# A nanobody against the helix and strands of a bacterial regulator

A lone phenylalanine supplied the only aromatic ring in the surface this nanobody covered. Beside it lay a helix bearing asparagine, glutamine and aspartate among small nonpolar residues, and strands presenting a lysine, a proline and a threonine. The target was a transcriptional regulator from Actinomycetes, possibly just one domain of it. Nothing here was measured: every structure and outcome was computed.

Target sequence: MRLGILVILAEIPECAFATMRDELHLSDGNLNRHVQVLVDAGLVDVTKGYEGKRPRTWLKLTPNGRRALKAELRTLEELTNRLRSVGLEP

Starting nanobody: QVQLVESGGGLVQAGGSLRLSCAASGFTVILYSMRWYRQAPGKEREWVAAIAAGDGTTYYADSVKGRFTISRDNAKNTVYLQMNSLKPEDTAVYYCNVFKLFSDGDVFDYWGQGTQVTVSA

Here is the predicted structure of the unmutated complex.
Amino acid sequence: MRLGILVILAEIPECAFATMRDELHLSDGNLNRHVQVLVDAGLVDVTKGYEGKRPRTWLKLTPNGRRALKAELRTLEELTNRLRSVGLEP
Amino acid sequence: QVQLVESGGGLVQAGGSLRLSCAASGFTVILYSMRWYRQAPGKEREWVAAIAAGDGTTYYADSVKGRFTISRDNAKNTVYLQMNSLKPEDTAVYYCNVFKLFSDGDVFDYWGQGTQVTVSA
């Protein structure tokens, strides 16, 4: 789940909380729990702002978040290559 | 009134140690994420460390891992940053921050005034 959040934020540099919730098909409470862990780990920033006149809570990757995502993608590539050697390729 | 008051900054020689304190009022520190940030002259403010609400899991920026320790004293409603093996690159104003993201998306986010740390070569 947290990797999915980081991937979406790599695609949408500033993503509203409600948009992220809807994209991941999560409840408010579930998304909040995952985001809070990412914020505590220094990977995601949260800011309040506006979309037109509407108040919005915005999510974005930090520099540490981008580095963490790249590291995770390298790990997944390594695992995929290992599974290929035993005939379990995607 | 939410208030965060940092103290314990000063001038220290490289390799030295310093402990920063953040006295909190208007909220209970164990219920919130408490964070330290720093800002060097001419640079953007950067995240340093965090201690999670409840269980107190700690997180650190790579640049300070193994040298800095965040902790809290719930009886004093105070958060600390123990800084060891200080380097000139650690010279900055250090800020205490309280943070919580609520399930409806609302945010609790307040900052202290900062305390200066200067590390001489």

Numbering runs sequentially along each chain, not by an antibody scheme. At the start, binder Ser33 hydrogen-bonded to target Gln36 and Asp40, while the binder's framework residues Trp47, Ala50 and Tyr59 covered the end of that helix. In CDR3, the binder's third variable loop, Phe99 and Leu101 lay against the target's valines and Phe17 between them, and Asp106 formed a salt bridge with target Lys48. Each step was compared with the parent sequence, meaning the best design up to that point.

## The strands and the end of the helix

Step 1 introduced F102N+D104A+G105Y in CDR3, and predicted affinity was higher. Binder Asp104 had lacked a steady contact, whereas Ala104 rested on target Phe17 and hydrogen-bonded backbone to backbone with target Thr57. Binder Tyr105 gave up the glycine's backbone bond to Thr57 and lay against target Pro55, a common pairing of aromatic ring and proline. Binder position 102 stayed peripheral, and Val107 lost its packing on target Lys48. Better coverage of nonpolar surface may explain the gain, though no change was isolated. All three entered the parent sequence.

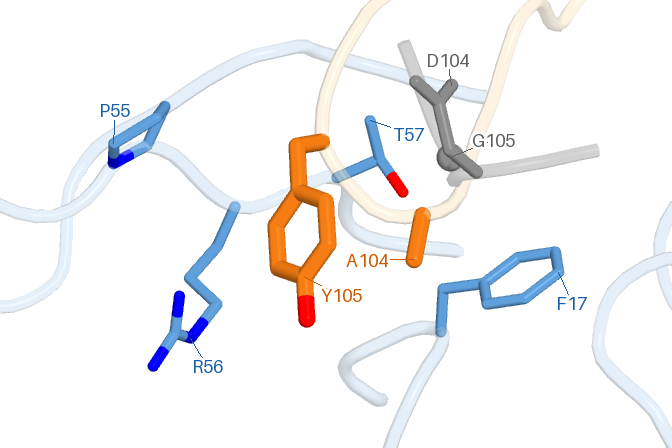
G105Y and D104A, with old side chains in gray, new ones in orange, and target Phe17, Pro55, Arg56 and Thr57 in blue. Only one of the repeated predictions is pictured each time, with dashes for its possible hydrogen bonds; the discussion ignores those that don't recur across predictions.

Step 2, S33T+A50S, was predicted to be helpful. In the binder's CDR1, Thr33 kept the serine's hydrogen bonds to target Gln36 and Asp40 and added packing against Asp40. In the framework, Ser50 still touched that aspartate and now also hydrogen-bonded to its backbone. An extra methyl and an extra hydroxyl seemed to tighten the fit without crowding it, and both changes were carried forward.

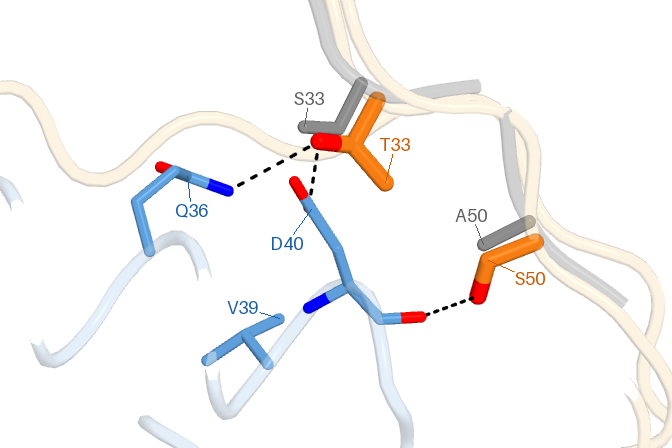
S33T and A50S beside target Gln36, Val39 and Asp40.

## The middle of CDR3

With N102I in step 3, predicted affinity was higher. Both the old and the new side chain only grazed target Asn32, so the contacts did not explain the gain. A branched isoleucine may have favored a suitable loop shape. Ile102 joined the parent sequence.

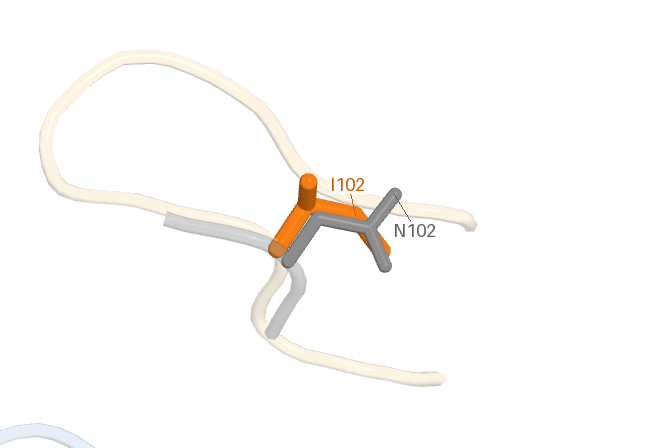
N102I, with no target residue near enough to be drawn.

Step 4 combined S50E+L101A and was predicted to be very harmful. No reliable binding arrangement emerged. In the parent sequence, Leu101 nestled among target Phe17, Asn32, Val35 and Thr57, with backbone bonds to target Asn32 and Gln36. Alanine would leave much of that space empty, while glutamate at binder position 50 would bring a negative charge close to target Asp40. Either could have been responsible, and neither was kept.

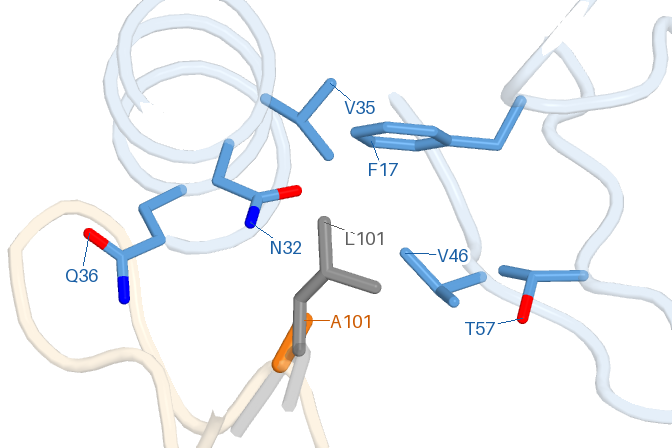
L101A among target Phe17, Asn32, Val35, Gln36, Val46 and Thr57.

Step 5 tried R35N+A104V, and predicted affinity was far lower. The variant could not be placed on the target with confidence and was dropped. Binder Arg35, in CDR1, had only skimmed target Val39 and Asp45, while binder Ala104 had paired its backbone with target Thr57. Valine might have crowded that close approach, though losing the arginine could also have mattered.

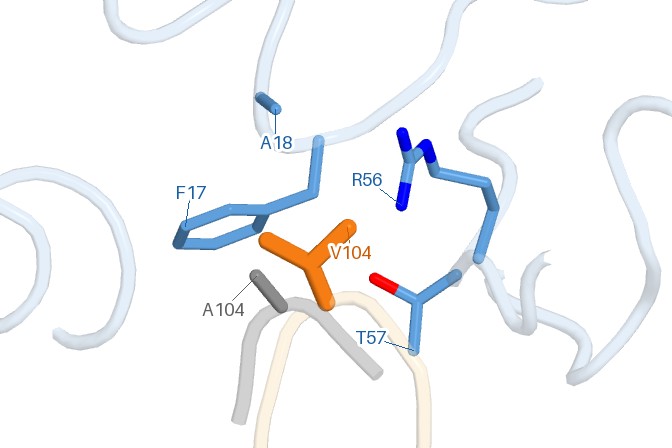
A104V laid onto the earlier design's pose, near target Phe17, Ala18, Arg56 and Thr57.

I102F, in step 6, was predicted to be strongly harmful. Phe102 gained a backbone hydrogen bond to target Asn32, which the isoleucine had hardly touched, but the salt bridge from binder Asp106 to target Lys48 disappeared. That loss four residues away suggested that the ring had altered how the loop sat. The parent sequence kept its isoleucine.

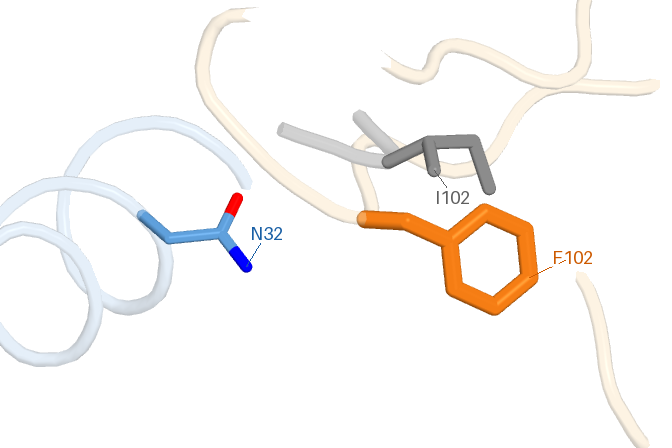
I102F next to target Asn32.

## The aromatic contacts and the lysine

Step 7 made Y59F+F99H+Y105I, giving much lower predicted affinity. Binder Phe59 still covered target Asp40 and Ala41, and binder Ile105 still met target Pro55. Binder His99 stayed on target Val39 and Val46 but lost the phenylalanine's packing on Gln36. A smaller, more polar ring may have suited this patch poorly, although it was not tested alone. New contacts from binder Arg35 and Tyr37 to target Asp45, and from binder Val107 to target Val46, did not compensate, and the set was discarded.

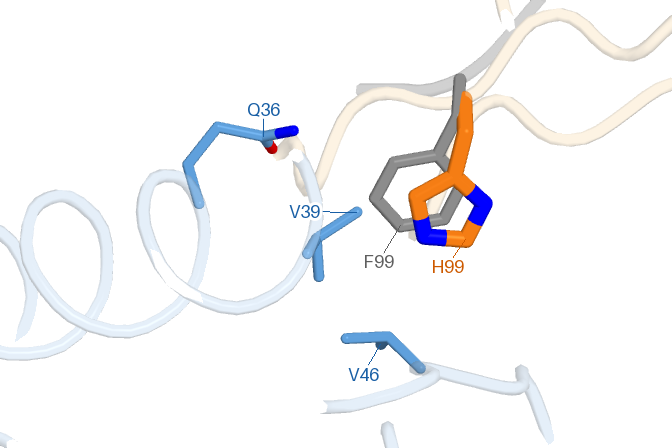
F99H against target Gln36, Val39 and Val46.

In step 8, D106Q was predicted to be harmful. The binder's salt bridge to target Lys48 gave way to a glutamine that merely brushed target Thr57. As a single change, this was the cleanest evidence that the charge pair contributed, and Asp106 stayed.

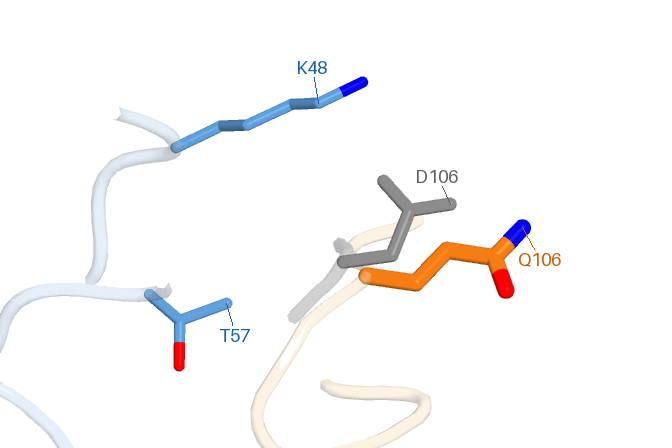
D106Q with target Lys48 and Thr57.

## Along the target helix

Predicted affinity was far lower with step 9's S50T+K100S. No dependable complex was obtained, leaving the cause open. Binder Ser50 had hydrogen-bonded to the backbone of target Asp40, which threonine could also do, and binder Lys100 had scarcely reached target Gln36. The lysine might have supported CDR3 indirectly. Neither change was adopted.

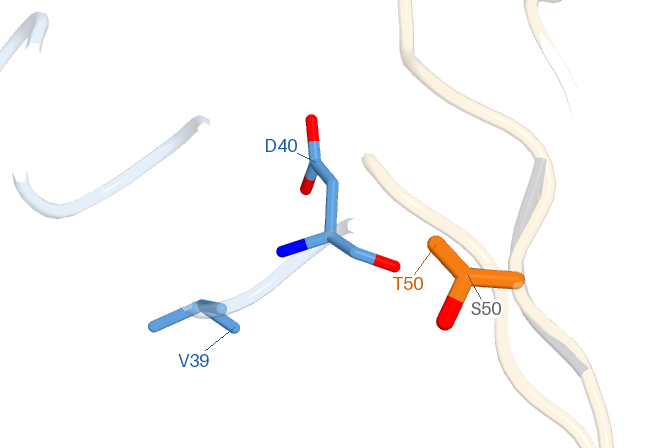
S50T laid onto the earlier design's pose, beside target Val39 and Asp40.

Step 10, S50N+L101Y+I102V, was predicted to be very harmful. Binder Asn50 bonded to the backbones of both target Val39 and Asp40. Binder Tyr101 reached target Val46 but lost the leucine's packing on Thr57 and its backbone bonds to Asn32 and Gln36, while binder Val102 made no lasting contact. Binder Thr33 and Phe99 also stopped packing on target Asp40 and Gln36, respectively. The larger side chains may have pushed the binder out of its close fit, and the parent sequence stood.

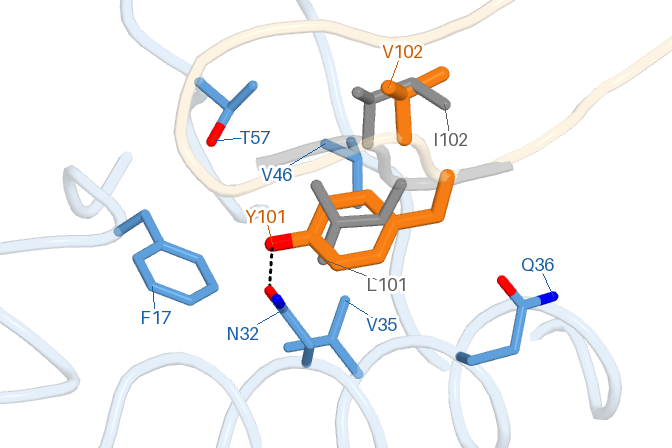
L101Y and I102V near target Phe17, Asn32, Val35, Gln36, Val46 and Thr57.

Step 11 brought S50T+L101V+D106S, and predicted affinity was much lower. Binder Thr50 preserved the serine's contacts. The shorter Val101 no longer reached target Phe17, Val35 or Thr57, and Ser106 traded the salt bridge for a backbone bond to target Thr57. Binder Phe99 slipped off target Gln36, although binder Ile102 and Tyr105 gained contacts with target Asn32 and Arg56, respectively. Lost nonpolar packing and lost charge pairing were both plausible causes. Nothing was carried forward.

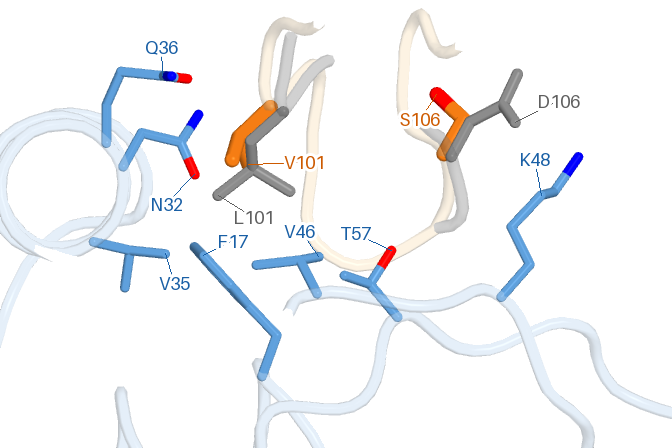
L101V and D106S with target residues including Phe17, Val35, Lys48 and Thr57.

## Around the proline and the phenylalanine

R35Y+Y105R, step 12, was predicted to be highly harmful. Unlike the arginine it replaced, binder Tyr35 engaged the target helix, hydrogen-bonding to Gln36 and Asp40 and lying against Val39 and Asp40. Binder Arg105 remained on target Pro55. However, the nanobody shifted, and its Thr33, Ser50 and Phe99 each lost a helix contact. The tyrosine may have competed for partners that were already well served. The pair was set aside.

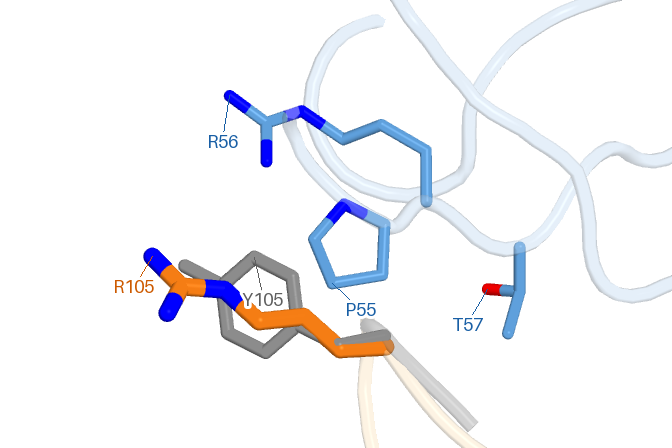
Y105R beside target Pro55, Arg56 and Thr57.

For A104L+Y105I+D106E in step 13, predicted affinity was far lower. Binder Leu104 and Ile105 retained their predecessors' contacts with target Phe17, Thr57 and Pro55. Binder Glu106, despite keeping the negative charge, lost the bridge to target Lys48 and only grazed Thr57. Side-chain length may therefore have mattered as well as charge, although the neighboring changes could have moved it. The parent sequence was retained.

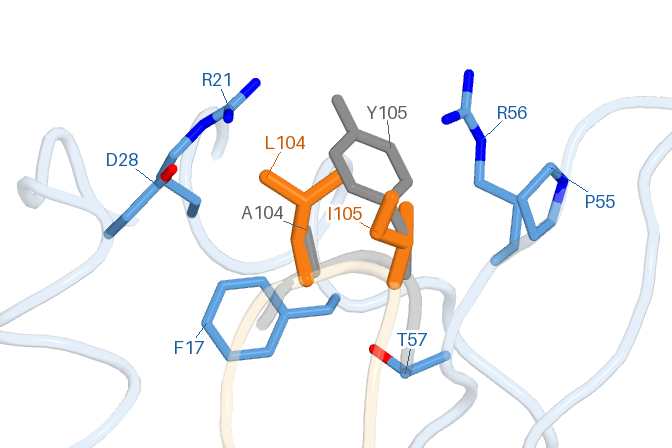
A104L and Y105I with target Phe17, Arg21, Asp28, Pro55, Arg56 and Thr57.

Step 14 tested L101F+Y105R+D109Y, which was predicted to be very harmful. The modelled placement was too uncertain to interpret. Phenylalanine may have been too bulky for the leucine's niche by target Phe17, and binder Arg105 would have put positive charge near target Arg56. Binder Asp109 had made only glancing contact with target Val46, so its part was unclear. All three were dropped.

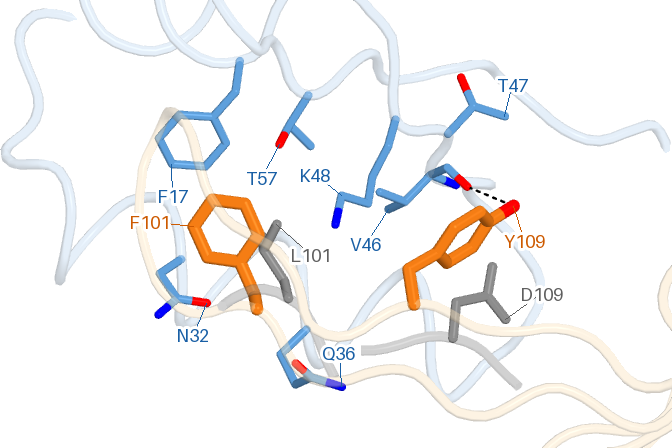
L101F and D109Y with target residues including Phe17, Asn32, Gln36, Val46 and Lys48.

## The flanks of CDR3

In step 15, I102L was predicted to be harmless, with affinity about unchanged. Leucine, like isoleucine, hardly touched target Asn32. This binder position apparently accepted either aliphatic isomer, whereas asparagine and phenylalanine had fared worse than isoleucine. Without a gain, Ile102 remained.

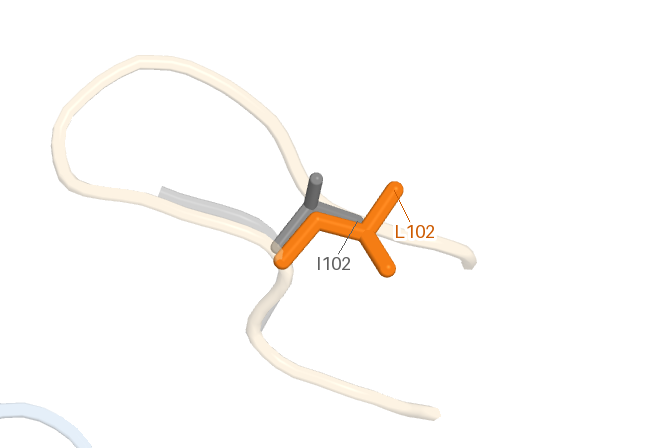
I102L, with no target residue within drawing distance.

Step 16, Y105V+D106E+D109Y, left predicted affinity much lower. No trustworthy model of the complex resulted. The changes removed the ring that had covered target Pro55, lengthened the acid that had paired with target Lys48, and added bulk near target Val46. Their effects could not be separated, and none was kept.

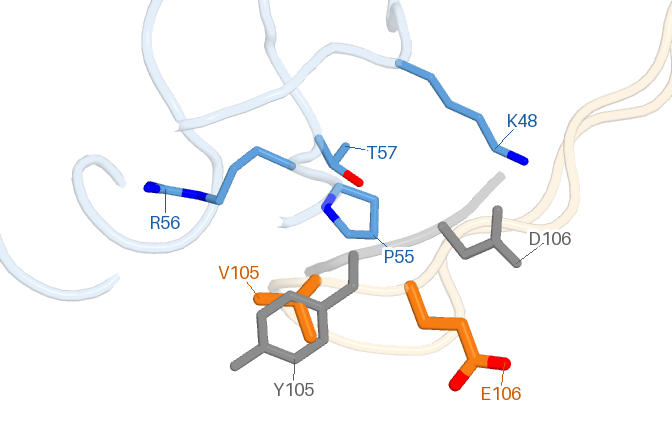
Y105V and D106E near target Lys48, Pro55, Arg56 and Thr57.

After A104D+V107I in step 17, predicted affinity was essentially the same. Binder Asp104 kept the packing on target Phe17 and the backbone pairing with Thr57, and added a salt bridge to target Arg21. Binder Ile107 settled against target Val46, Thr47 and Lys48, where valine had made little contact, and binder residues 103, 105 and 106 gained backbone bonds to target Thr57. The extra contacts brought no net benefit, perhaps because stripping water from polar groups carries a cost. The parent sequence did not change.

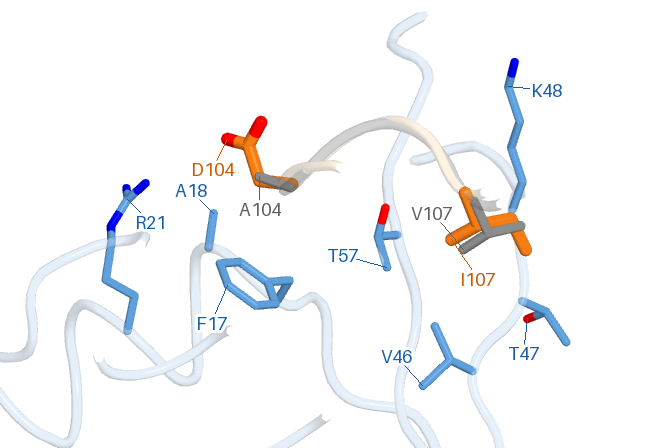
A104D and V107I with target residues including Phe17, Arg21, Val46, Thr47, Lys48 and Thr57.

Step 18 paired Y105D+D109M and was predicted to be strongly harmful. Binder Asp105 exchanged packing on target Pro55 for a salt bridge with target Arg56, while binder Asp106 lost target Lys48 and gained a backbone bond to Thr57. Binder Met109 remained marginal beside target Val46. The new charge pair apparently could not replace what had been lost, though the methionine may have contributed. Neither change was taken up.

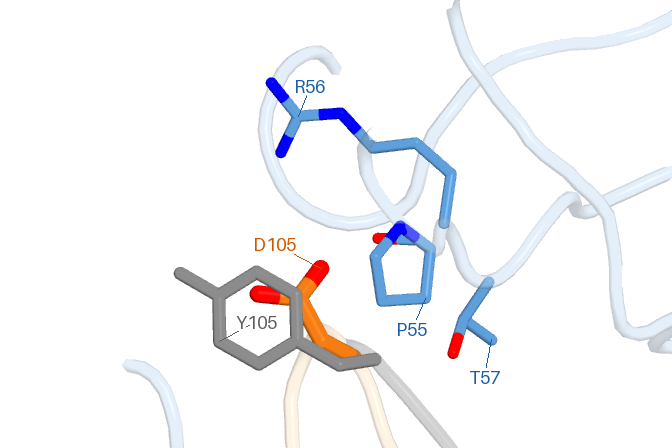
Y105D beside target Pro55, Arg56 and Thr57.

## The interface as a whole

The best design was the parent sequence established in step 3, which differed from the start by S33T+A50S+F102I+D104A+G105Y. Its predicted affinity was far higher than the starting nanobody's, and its interface was modelled with confidence.

Final sequence: QVQLVESGGGLVQAGGSLRLSCAASGFTVILYTMRWYRQAPGKEREWVASIAAGDGTTYYADSVKGRFTISRDNAKNTVYLQMNSLKPEDTAVYYCNVFKLISAYDVFDYWGQGTQVTVSA

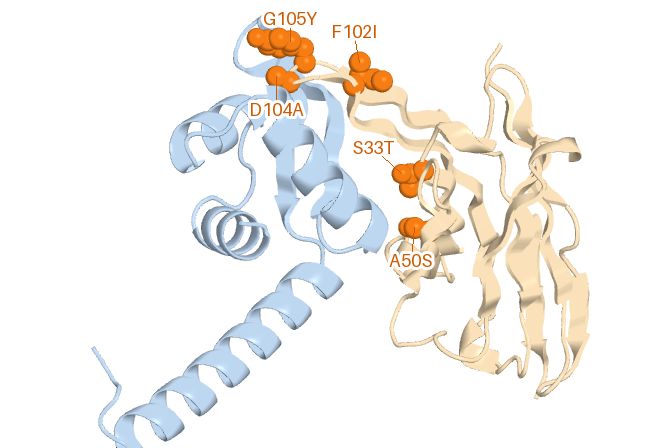
The whole final complex, with the target in pale blue, the binder in pale orange and side chains that differ from the start as orange spheres.

At the target helix, the predictions favored small hydroxyl-bearing side chains, binder Thr33 and Ser50, around target Asp40, with binder Trp47 and Tyr59 covering the helix end. In the center they favored binder Phe99 across target Gln36, Val39 and Val46, and Leu101 between target Phe17 and the helix. Every variant with a smaller or aromatic residue at binder position 101 fared far worse, though always alongside other changes. Binder position 102 did best with isoleucine or leucine despite its minimal contact.

Along the strands, the predictions favored a binder residue 104 that paired its backbone with target Thr57 (alanine, or aspartate together with Ile107), Tyr105 on target Pro55, and Asp106 facing target Lys48. Predicted affinity was lower whenever that salt bridge was lost. The predictions argued against phenylalanine at binder position 102, against replacing Asp106 and, less directly, against larger residues at binder position 50 or new polar contacts gained at the expense of the existing fit.